# A nanobody against a nuclear transport factor 2 family protein

The site on this nuclear transport factor 2 family protein, from the Bacteroidota/Chlorobiota group, mixes aromatic and aliphatic side chains with aspartates, glutamines and exposed backbone. A binder has to cover the nonpolar surface while leaving the polar groups either hydrogen-bonded or in water. All structures and outcomes here come from prediction, and none has been measured.

Target sequence: MQIDNLKIAQQYYEGWETSNKELLNVSPELKFTSPDGNFSGAKDFFDQCWQFSGVKFQNKIFLSGGENVCVKYNFPLPDGTAKPMVEWLTVKEGTITEIQVFYDKN

Starting nanobody (VHH): QVQLQESGGGLVQAGGSLRLSCTVSGRSLRFSVLGWFRQAAGKGREFVAAMIVFLDKTYHTDSVKGRFTISKDSAKNTMYLQMNSLKPEDTAVYYCAHLKYSDDLPDEEIALNWGQGTQVTVSS

The two are predicted to dock like this:
């Protein structure tokens, strides 16, 4: 049975967009890094970030290879603009174990 | 859990300035959406300004454009509202709020937590 890492990543973003935590297949020991801070563990990640659930990521583009899925998208903002972001997901045995987020704060 | 405490309200003459503070406890500002609302006597709460903290992205209602500035001090876990060129129409109780993210301008329905409010009175 083969695990489709692209599908795992696609379901992760669907989970955000539909406010459905069950679709976010993240490790309890998730490592999360970003320009504004890092989290260790899924509990801390959800405590800090789940307030953004329901977001509709714009123009998602996925590139996958091996354990890695890279996703670029535009994050919508209330003034009608959007912020380009890139996320690097590491998927091991069907579970996202690491997320690294990239964006320019300017 | 999450608590918001406003301070800095008071009486000021038209054309004057005040700076409101909102100190947050129970969570870091960093991955928060924080905002200011105000409520004039006999009216509902209306949106004033907000910040998506991790992006340093701010936005405000048209009536305060150019006069009010929202900012933060992450070391103090505090958000500020600098209010300049105050008008009698700005008289209200000002509330700090922790907000759910929205891609539209905020309204009170997306507030997760409210402060107790601070009175701002602008005399003519």
């Amino acid at each position: 049975m083969q695990i489709d890492n692209l599908k795992i990543a696609q379901q992760y973003y669907e989970g955000w967009e539909t406010s459905n935590k069950e679709l976010l297949n993240v490790s309890p020991e998730l490592k999360f890094t970003s320009p504004d801070g890092n989290f260790s563990g899924a509990k801390d990640f959800f405590d800090q970030c789940w307030q953004f659930s329901g977001v509709k990521f714009q123009n998602k583009i996925f590139l996958s290879g091996g354990e890695n899925v890279c996703v670029k998208y535009n994050f919508p903002l209330p003034d009608g603009t959007a912020k380009p972001m890139v996320e690097w997901l590491t998927v091991k045995e069907g579970t996202i174990t690491e997320i690294q987020v990239f964006y320019d704060k300017n | 859990q999450v608590q918001l405490q406003e301070s800095g309200g008071g009486l000021v003459q038209a054309g004057g300035s005040l700076r409101l503070s909102c100190t947050v406890s129970g969570r870091s500002l960093r991955f928060s959406v924080l905002g200011w609302f105000r409520q004039a006597a006999g009216k509902g709460r209306e949106f004033v300004a907000a910040m998506i903290v991790f992006l340093d992205k701010t936005y405000h209602t048209d009536s305060v454009k150019g006069r009010f500035t929202i900012s933060k001090d992450s070391a103090k876990n505090t958000m500020y509202l600098q209010m300049n060129s105050l008008k009698p129409e700005d008289t209200a109780v000002y509330y700090c709020a922790h907000l759910k993210y929205s891609d539209d301008l905020p309204d009170e329905e997306i507030a997760l937590n409210w402060g107790q409010g601070t009175q701002v009175t602008v005399s003519s």

Residues are numbered sequentially along each chain, without an antibody scheme. Mutations are always in the binder, and each round starts from the current lead, the best design so far.

## CDR2, CDR3 and the surface around target Phe52

Round 1 combines F54L and Y101W. Binder Phe54 rests on target Asp36, Phe52, Met85 and Tyr103. Binder Tyr101 meets target Phe52, Val55 and Phe75 and hydrogen-bonds to the backbones of Gln51 and Pro76. Predicted binding is far weaker. The nanobody cannot be placed reliably, so neither mutation can be singled out.

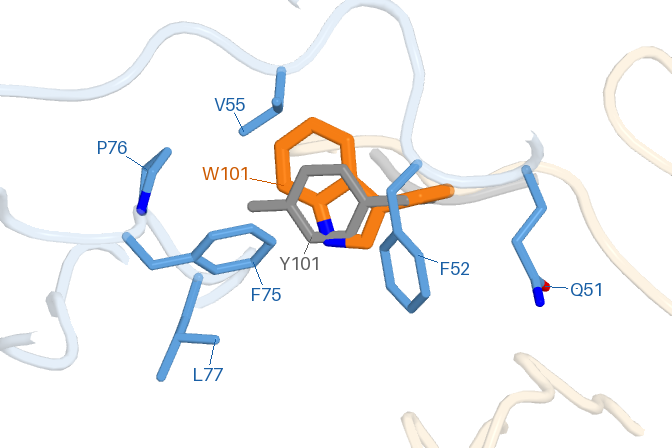
Y101W near target Phe52, Val55 and Phe75, with the old side chain gray, the new one orange and target residues blue. Only one of the repeated predictions is pictured each time, with dashes for its possible hydrogen bonds; some don't hold up in repeat predictions, and the text doesn't count them.

Round 2 tries Y59V and D103Y, replacing residues that lie against target Pro78 and Pro76, respectively. The variant comes out behind in the prediction. Both contacts survive and the new tyrosine also reaches target Val55, so the contacts do not explain the decline.

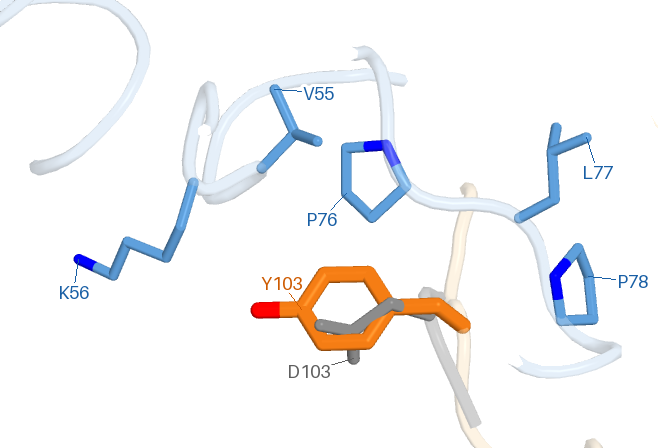
D103Y beside target Val55 and Pro76.

Round 3 joins F54L to R30H and L55I. Binder Arg30 hydrogen-bonds to the target Asp36 backbone and touches Gly37, while Leu55, next to Phe54 in CDR2, meets target Lys83 and Tyr103. The modelled interface deteriorates sharply. Again no reliable binding mode emerges, which casts suspicion on F54L, shared with round 1.

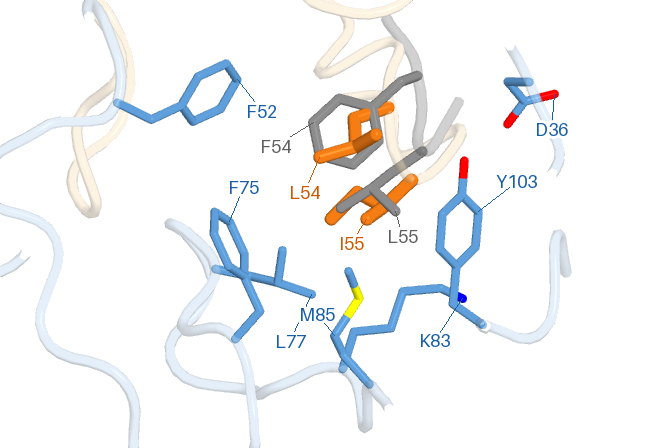
F54L and L55I near target Phe52, Lys83, Met85 and Tyr103.

Round 4 changes the same phenylalanine with F54I and adds L105I, where the leucine grazes target Pro78. The result is far inferior by the score. Binder Ile105 has no stable contact, and Ile54 keeps only target Asp36. An aliphatic side chain probably cannot span the surface that the ring covers.

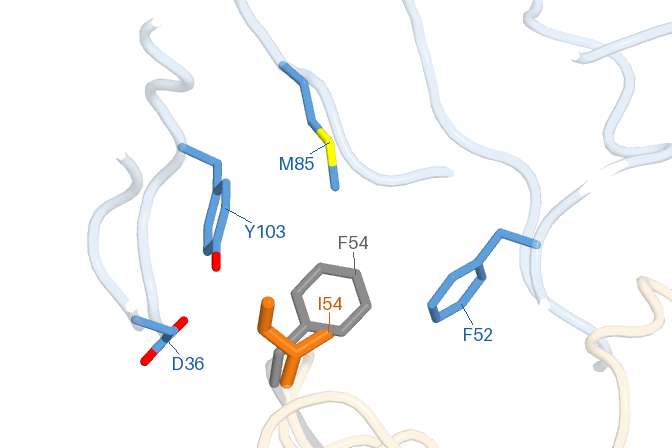
F54I with target Asp36, Phe52, Met85 and Tyr103.

Round 5 pairs R30K, at target Asp36 and Gly37, with D103L, at target Pro76. Predicted binding is stronger, and this becomes the current lead. Binder Lys30 keeps the backbone hydrogen bond, Leu103 covers target Val55, Pro76 and Leu77, and binder Ile52 and Tyr101 gain target Pro78. Leucine plausibly suits this nonpolar patch better than a carboxylate, although R30K may contribute.

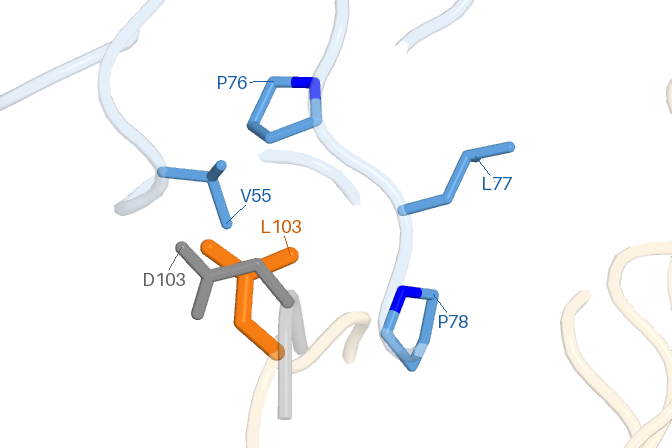
D103L against target Val55, Pro76 and Leu77.

Round 6 introduces S28D and L55F. The serine brushes target Gln48, and the leucine leans on target Lys83. Predicted binding is essentially unchanged, and the lead stays. The new ring adds target Phe75 and Leu77, but binder Phe31 loses target Asp36 and binder Phe54 loses target Phe52, so gains and losses may cancel.

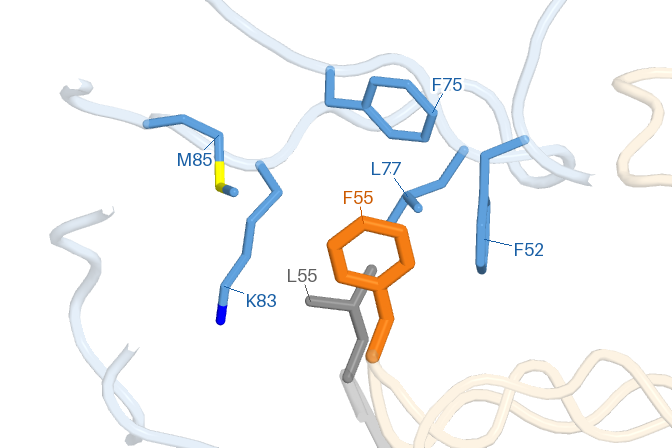
L55F among target Phe75, Leu77 and Lys83.

Round 7 makes K30N and Y101I, replacing residues that hydrogen-bond to the target backbone: the lysine at Asp36, the tyrosine at Gln51 and Pro76. The pair comes out far behind in the prediction. Binder Ile101 still meets target Phe52, Val55 and Phe75, but those hydrogen bonds disappear, suggesting that nonpolar packing alone is insufficient.

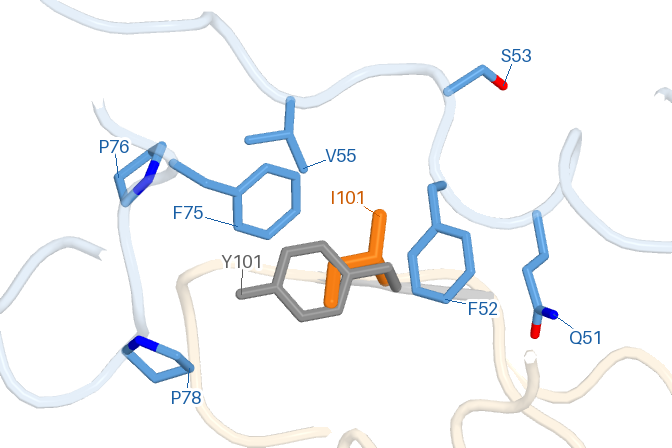
Y101I with target Gln51, Phe52, Phe75 and Pro76.

Round 8 tests I52T and L99R. Binder Ile52 bridges target Phe52 and Pro78, while binder Leu99 skims target Gln51. Predicted binding is much weaker. Threonine makes no lasting contact and arginine stays marginal, so lost nonpolar packing or a poorly accommodated charge could be responsible.

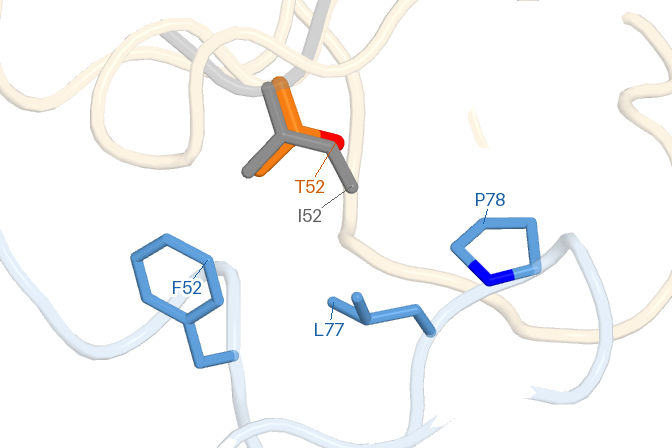
I52T near target Phe52, Leu77 and Pro78.

Round 9 brings K30V, at the hydrogen bond to target Asp36, and L103F, on target Val55, Pro76 and Leu77. The modelled interface deteriorates greatly. Valine touches Asp36 without the bond, and phenylalanine retains only Pro76. Either loss may matter.

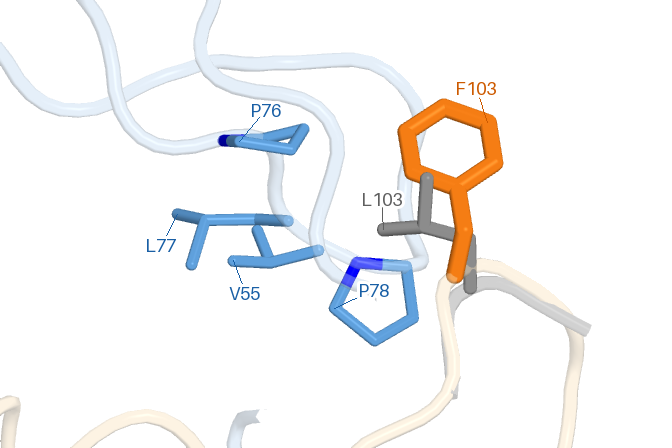
L103F beside target Val55, Pro76 and Leu77.

## The loop flanks and the rim of the interface

Round 10 applies L29I, E109S and I110N to residues with no persistent target contact. The design is superior by the score and becomes the current lead. The new residues also stay off the target. An effect on loop shape is possible, but the contacts offer no explanation.

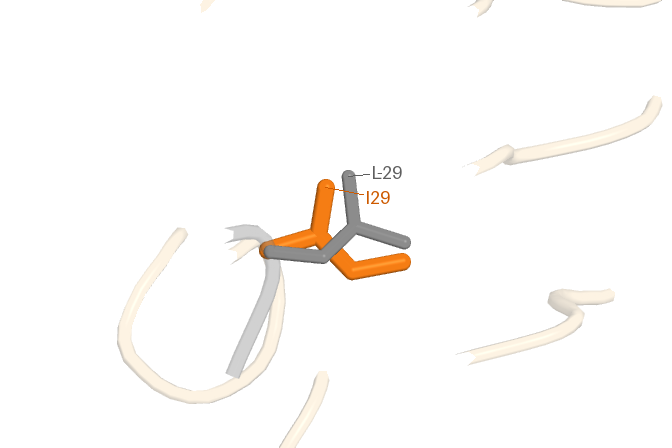
L29I, with no target residue close enough to draw.

Round 11 combines L55I and L103S. The first leucine now touches target Phe75 and Lys83, and the second target Val55, Pro76 and Leu77. Predicted binding is weaker. Isoleucine trades target Phe75 for Tyr103, while serine only grazes target Leu77 and Pro78, probably being too small and polar for this patch.

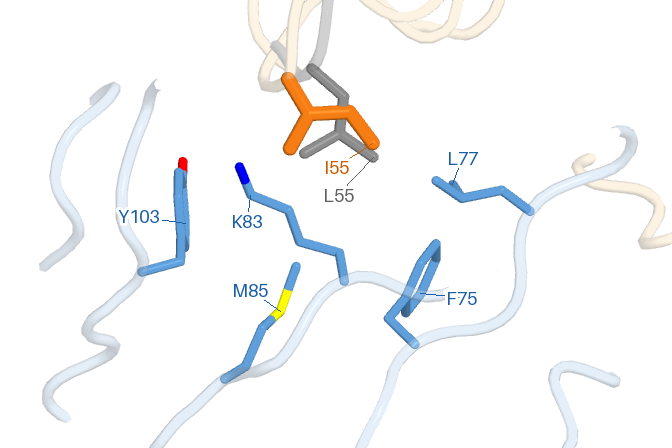
L55I near target Phe75, Lys83 and Tyr103.

Round 12 makes S32A, where the serine brushes target Gln51, and P106S, where the proline has no stable contact. The modelled interface improves, and both mutations are carried forward. Alanine remains marginal, but binder Tyr59 gains target Asp79 and binder Leu105 settles on target Pro78. Removing the proline may let CDR3 adjust, though the two effects are not separated.

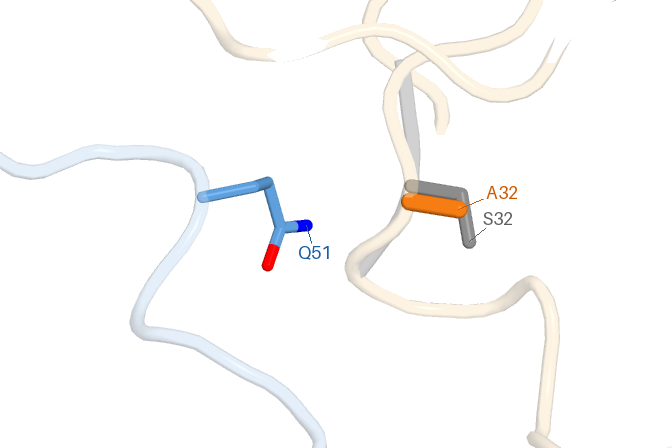
S32A next to target Gln51.

## CDR1 and the edge along target Pro76 to Pro78

Round 13 tries F31W, K57N and L99P. Binder Phe31 lies on target Asp36, Gly37 and Phe39, its backbone hydrogen-bonded to Gln51. The lysine and leucine lightly touch target Leu77 and Gln51, respectively. The variant is far inferior by the score. Tryptophan reaches more target residues, but the nanobody shifts and its Phe54 loses packing against target Met85 and Tyr103. The bulkier ring or the proline's backbone constraint could cause the movement.

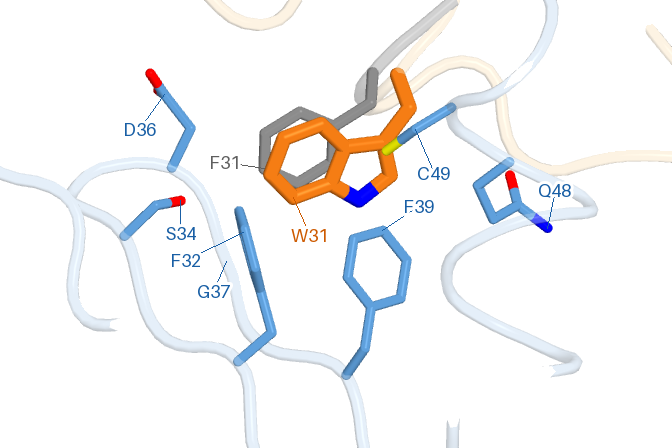
F31W among target Phe32, Gly37, Phe39, Gln48 and Cys49.

Round 14 combines R27Q, S28N and L103F. Binder Arg27 hydrogen-bonds to target Gln48 and Gln51, the serine skims Gln48, and the leucine covers target Pro76 and Leu77. Predicted binding is far weaker. Glutamine keeps the bond to the Gln48 backbone but loses those to the target side chains, a possible cost. Phenylalanine keeps leucine's partners.

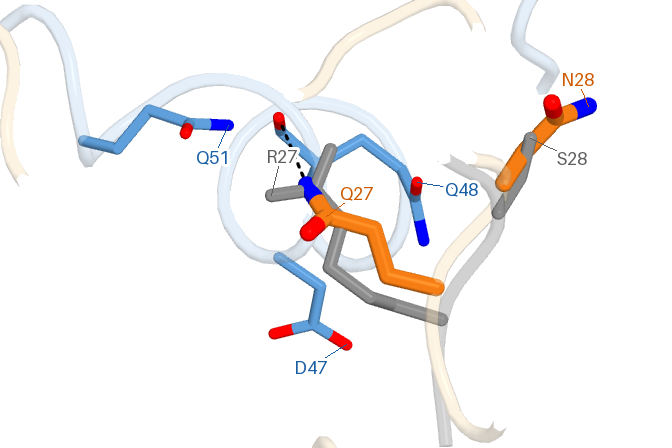
R27Q and S28N beside target Asp47, Gln48 and Gln51.

Round 15 introduces F31H, on target Asp36, Gly37 and Phe39, and Y59R, on target Pro78 and Asp79. It comes out behind in the prediction. Histidine loses Gly37, and arginine finds no steady partner, not even Asp79. Less polar rings seem to pack better here.

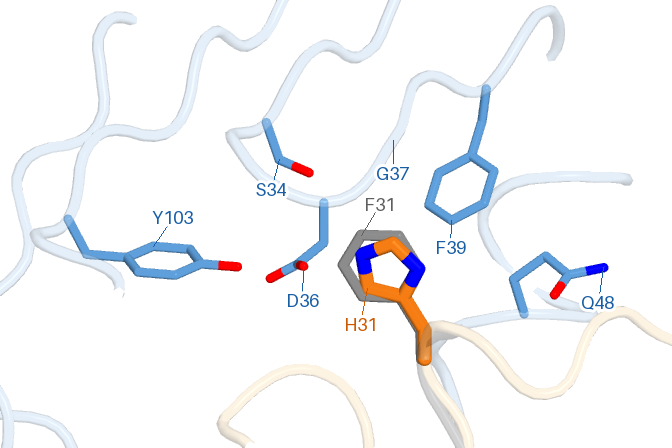
F31H near target Asp36, Gly37 and Phe39.

Round 16 restores starting residues through I29L, L103D and S109E. Of the residues replaced, only Leu103 holds a target contact, on Pro76 and Leu77. The modelled interface deteriorates. Aspartate merely brushes target Pro78, consistent with a preference for leucine at this position.

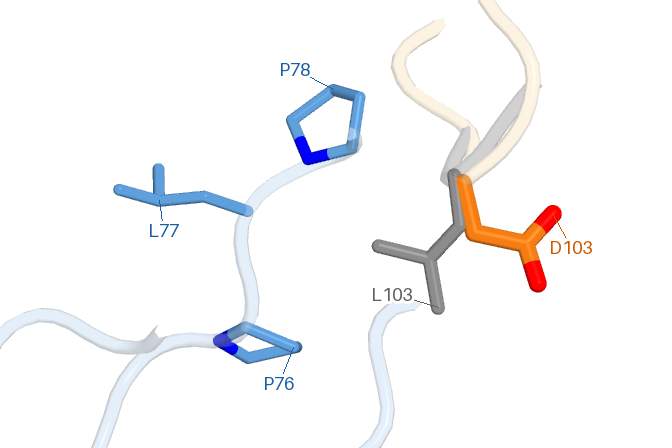
L103D with target Pro76, Leu77 and Pro78.

Round 17 pairs S28D, at the fringe of target Gln48, with L103F, on target Pro76 and Leu77. Predicted binding is much weaker. Both positions keep their partners, while binder Ile52 moves from target Phe52 to Pro78. Since S28D appears tolerated in round 6, an awkward fit of the ring is the likelier cause.

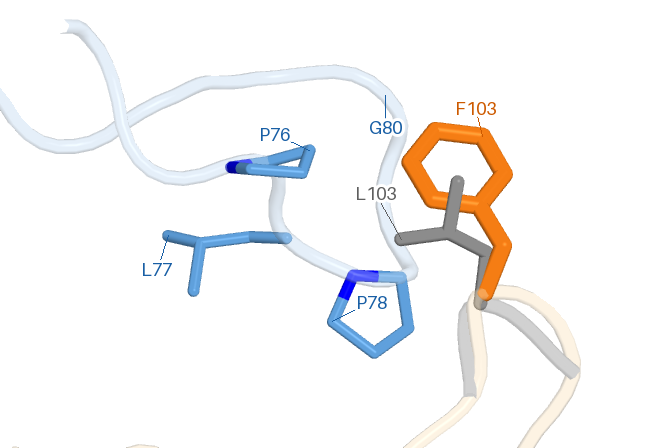
L103F against target Pro76, Leu77 and Pro78.

Round 18 makes S28T, where the serine grazes target Gln48, and S109E, where there is no steady contact. The variant is about level by the score and is not adopted. Neither residue gains a partner, which fits their peripheral location. Binder Ile52 loses target Phe52 without evident cost.

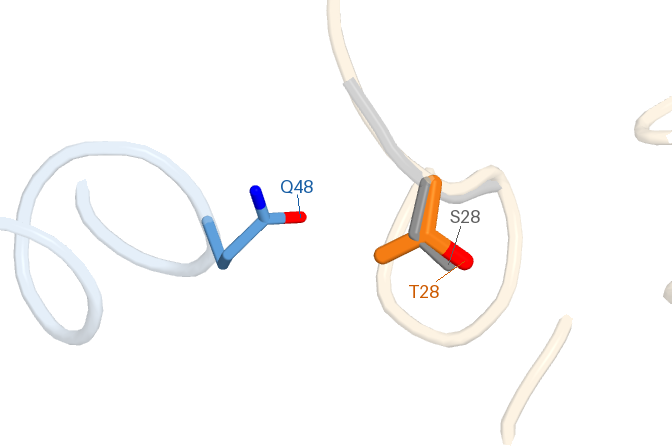
S28T beside target Gln48.

Round 19 repeats S28T and S109E and adds L99I, at a leucine that skims target Gln51. Predicted binding hardly changes, and the current lead stands. All three residues remain at or beyond the edge of the interface, probably explaining the tolerance.

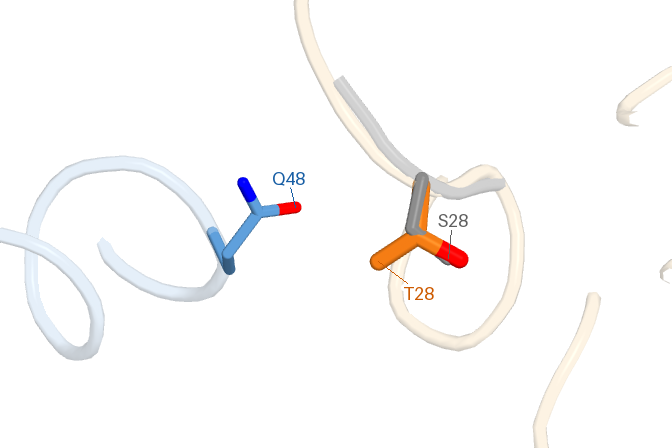
S28T with neighbouring target Gln48.

## The interface as a whole

The best design is the lead from round 12, carrying L29I, R30K, S32A, D103L, P106S, E109S and I110N. Its predicted binding is far stronger than that of the starting nanobody, and its interface is modelled with confidence.

Final sequence: QVQLQESGGGLVQAGGSLRLSCTVSGRSIKFAVLGWFRQAAGKGREFVAAMIVFLDKTYHTDSVKGRFTISKDSAKNTMYLQMNSLKPEDTAVYYCAHLKYSLDLSDESNALNWGQGTQVTVSS

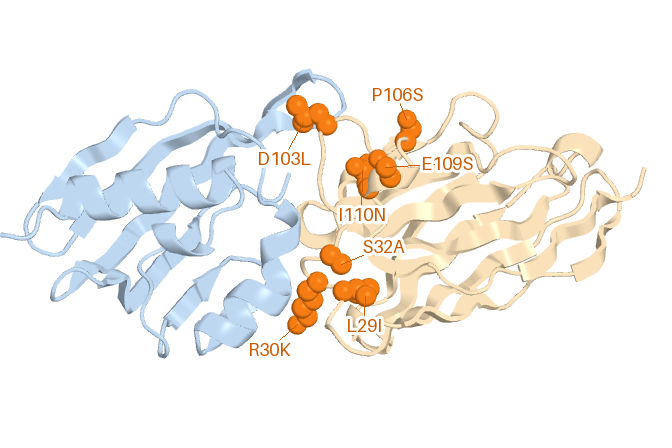
The final complex, with the target pale blue, the binder pale orange and side chains that differ from the start as orange spheres.

The predictions favor an aromatic core in the binder: Phe54 across target Asp36, Phe52, Met85 and Tyr103; Tyr101 combining packing around target Phe52 with hydrogen bonds to the backbone; and Phe31 on target Gly37 and Phe39. Around this core they favor a medium-sized aliphatic residue, Leu103, on target Pro76 and Leu77, with binder Tyr59 on target Pro78 and a nonpolar Ile52 in CDR2. Binder Arg27 supplies hydrogen bonds to target Gln48 and Gln51, and the unvaried Lys100 to the target Ser53 backbone.

Every round changes several residues, so individual preferences remain inferences. Binder positions 28 and 109 appear fairly tolerant. The predictions argue against aliphatic replacements at 54 or 101, tryptophan at 31 or 101, and aromatic, acidic or small polar residues at 103. They favor preserving the core's fit and hydrogen bonds over adding bulk for extra contacts.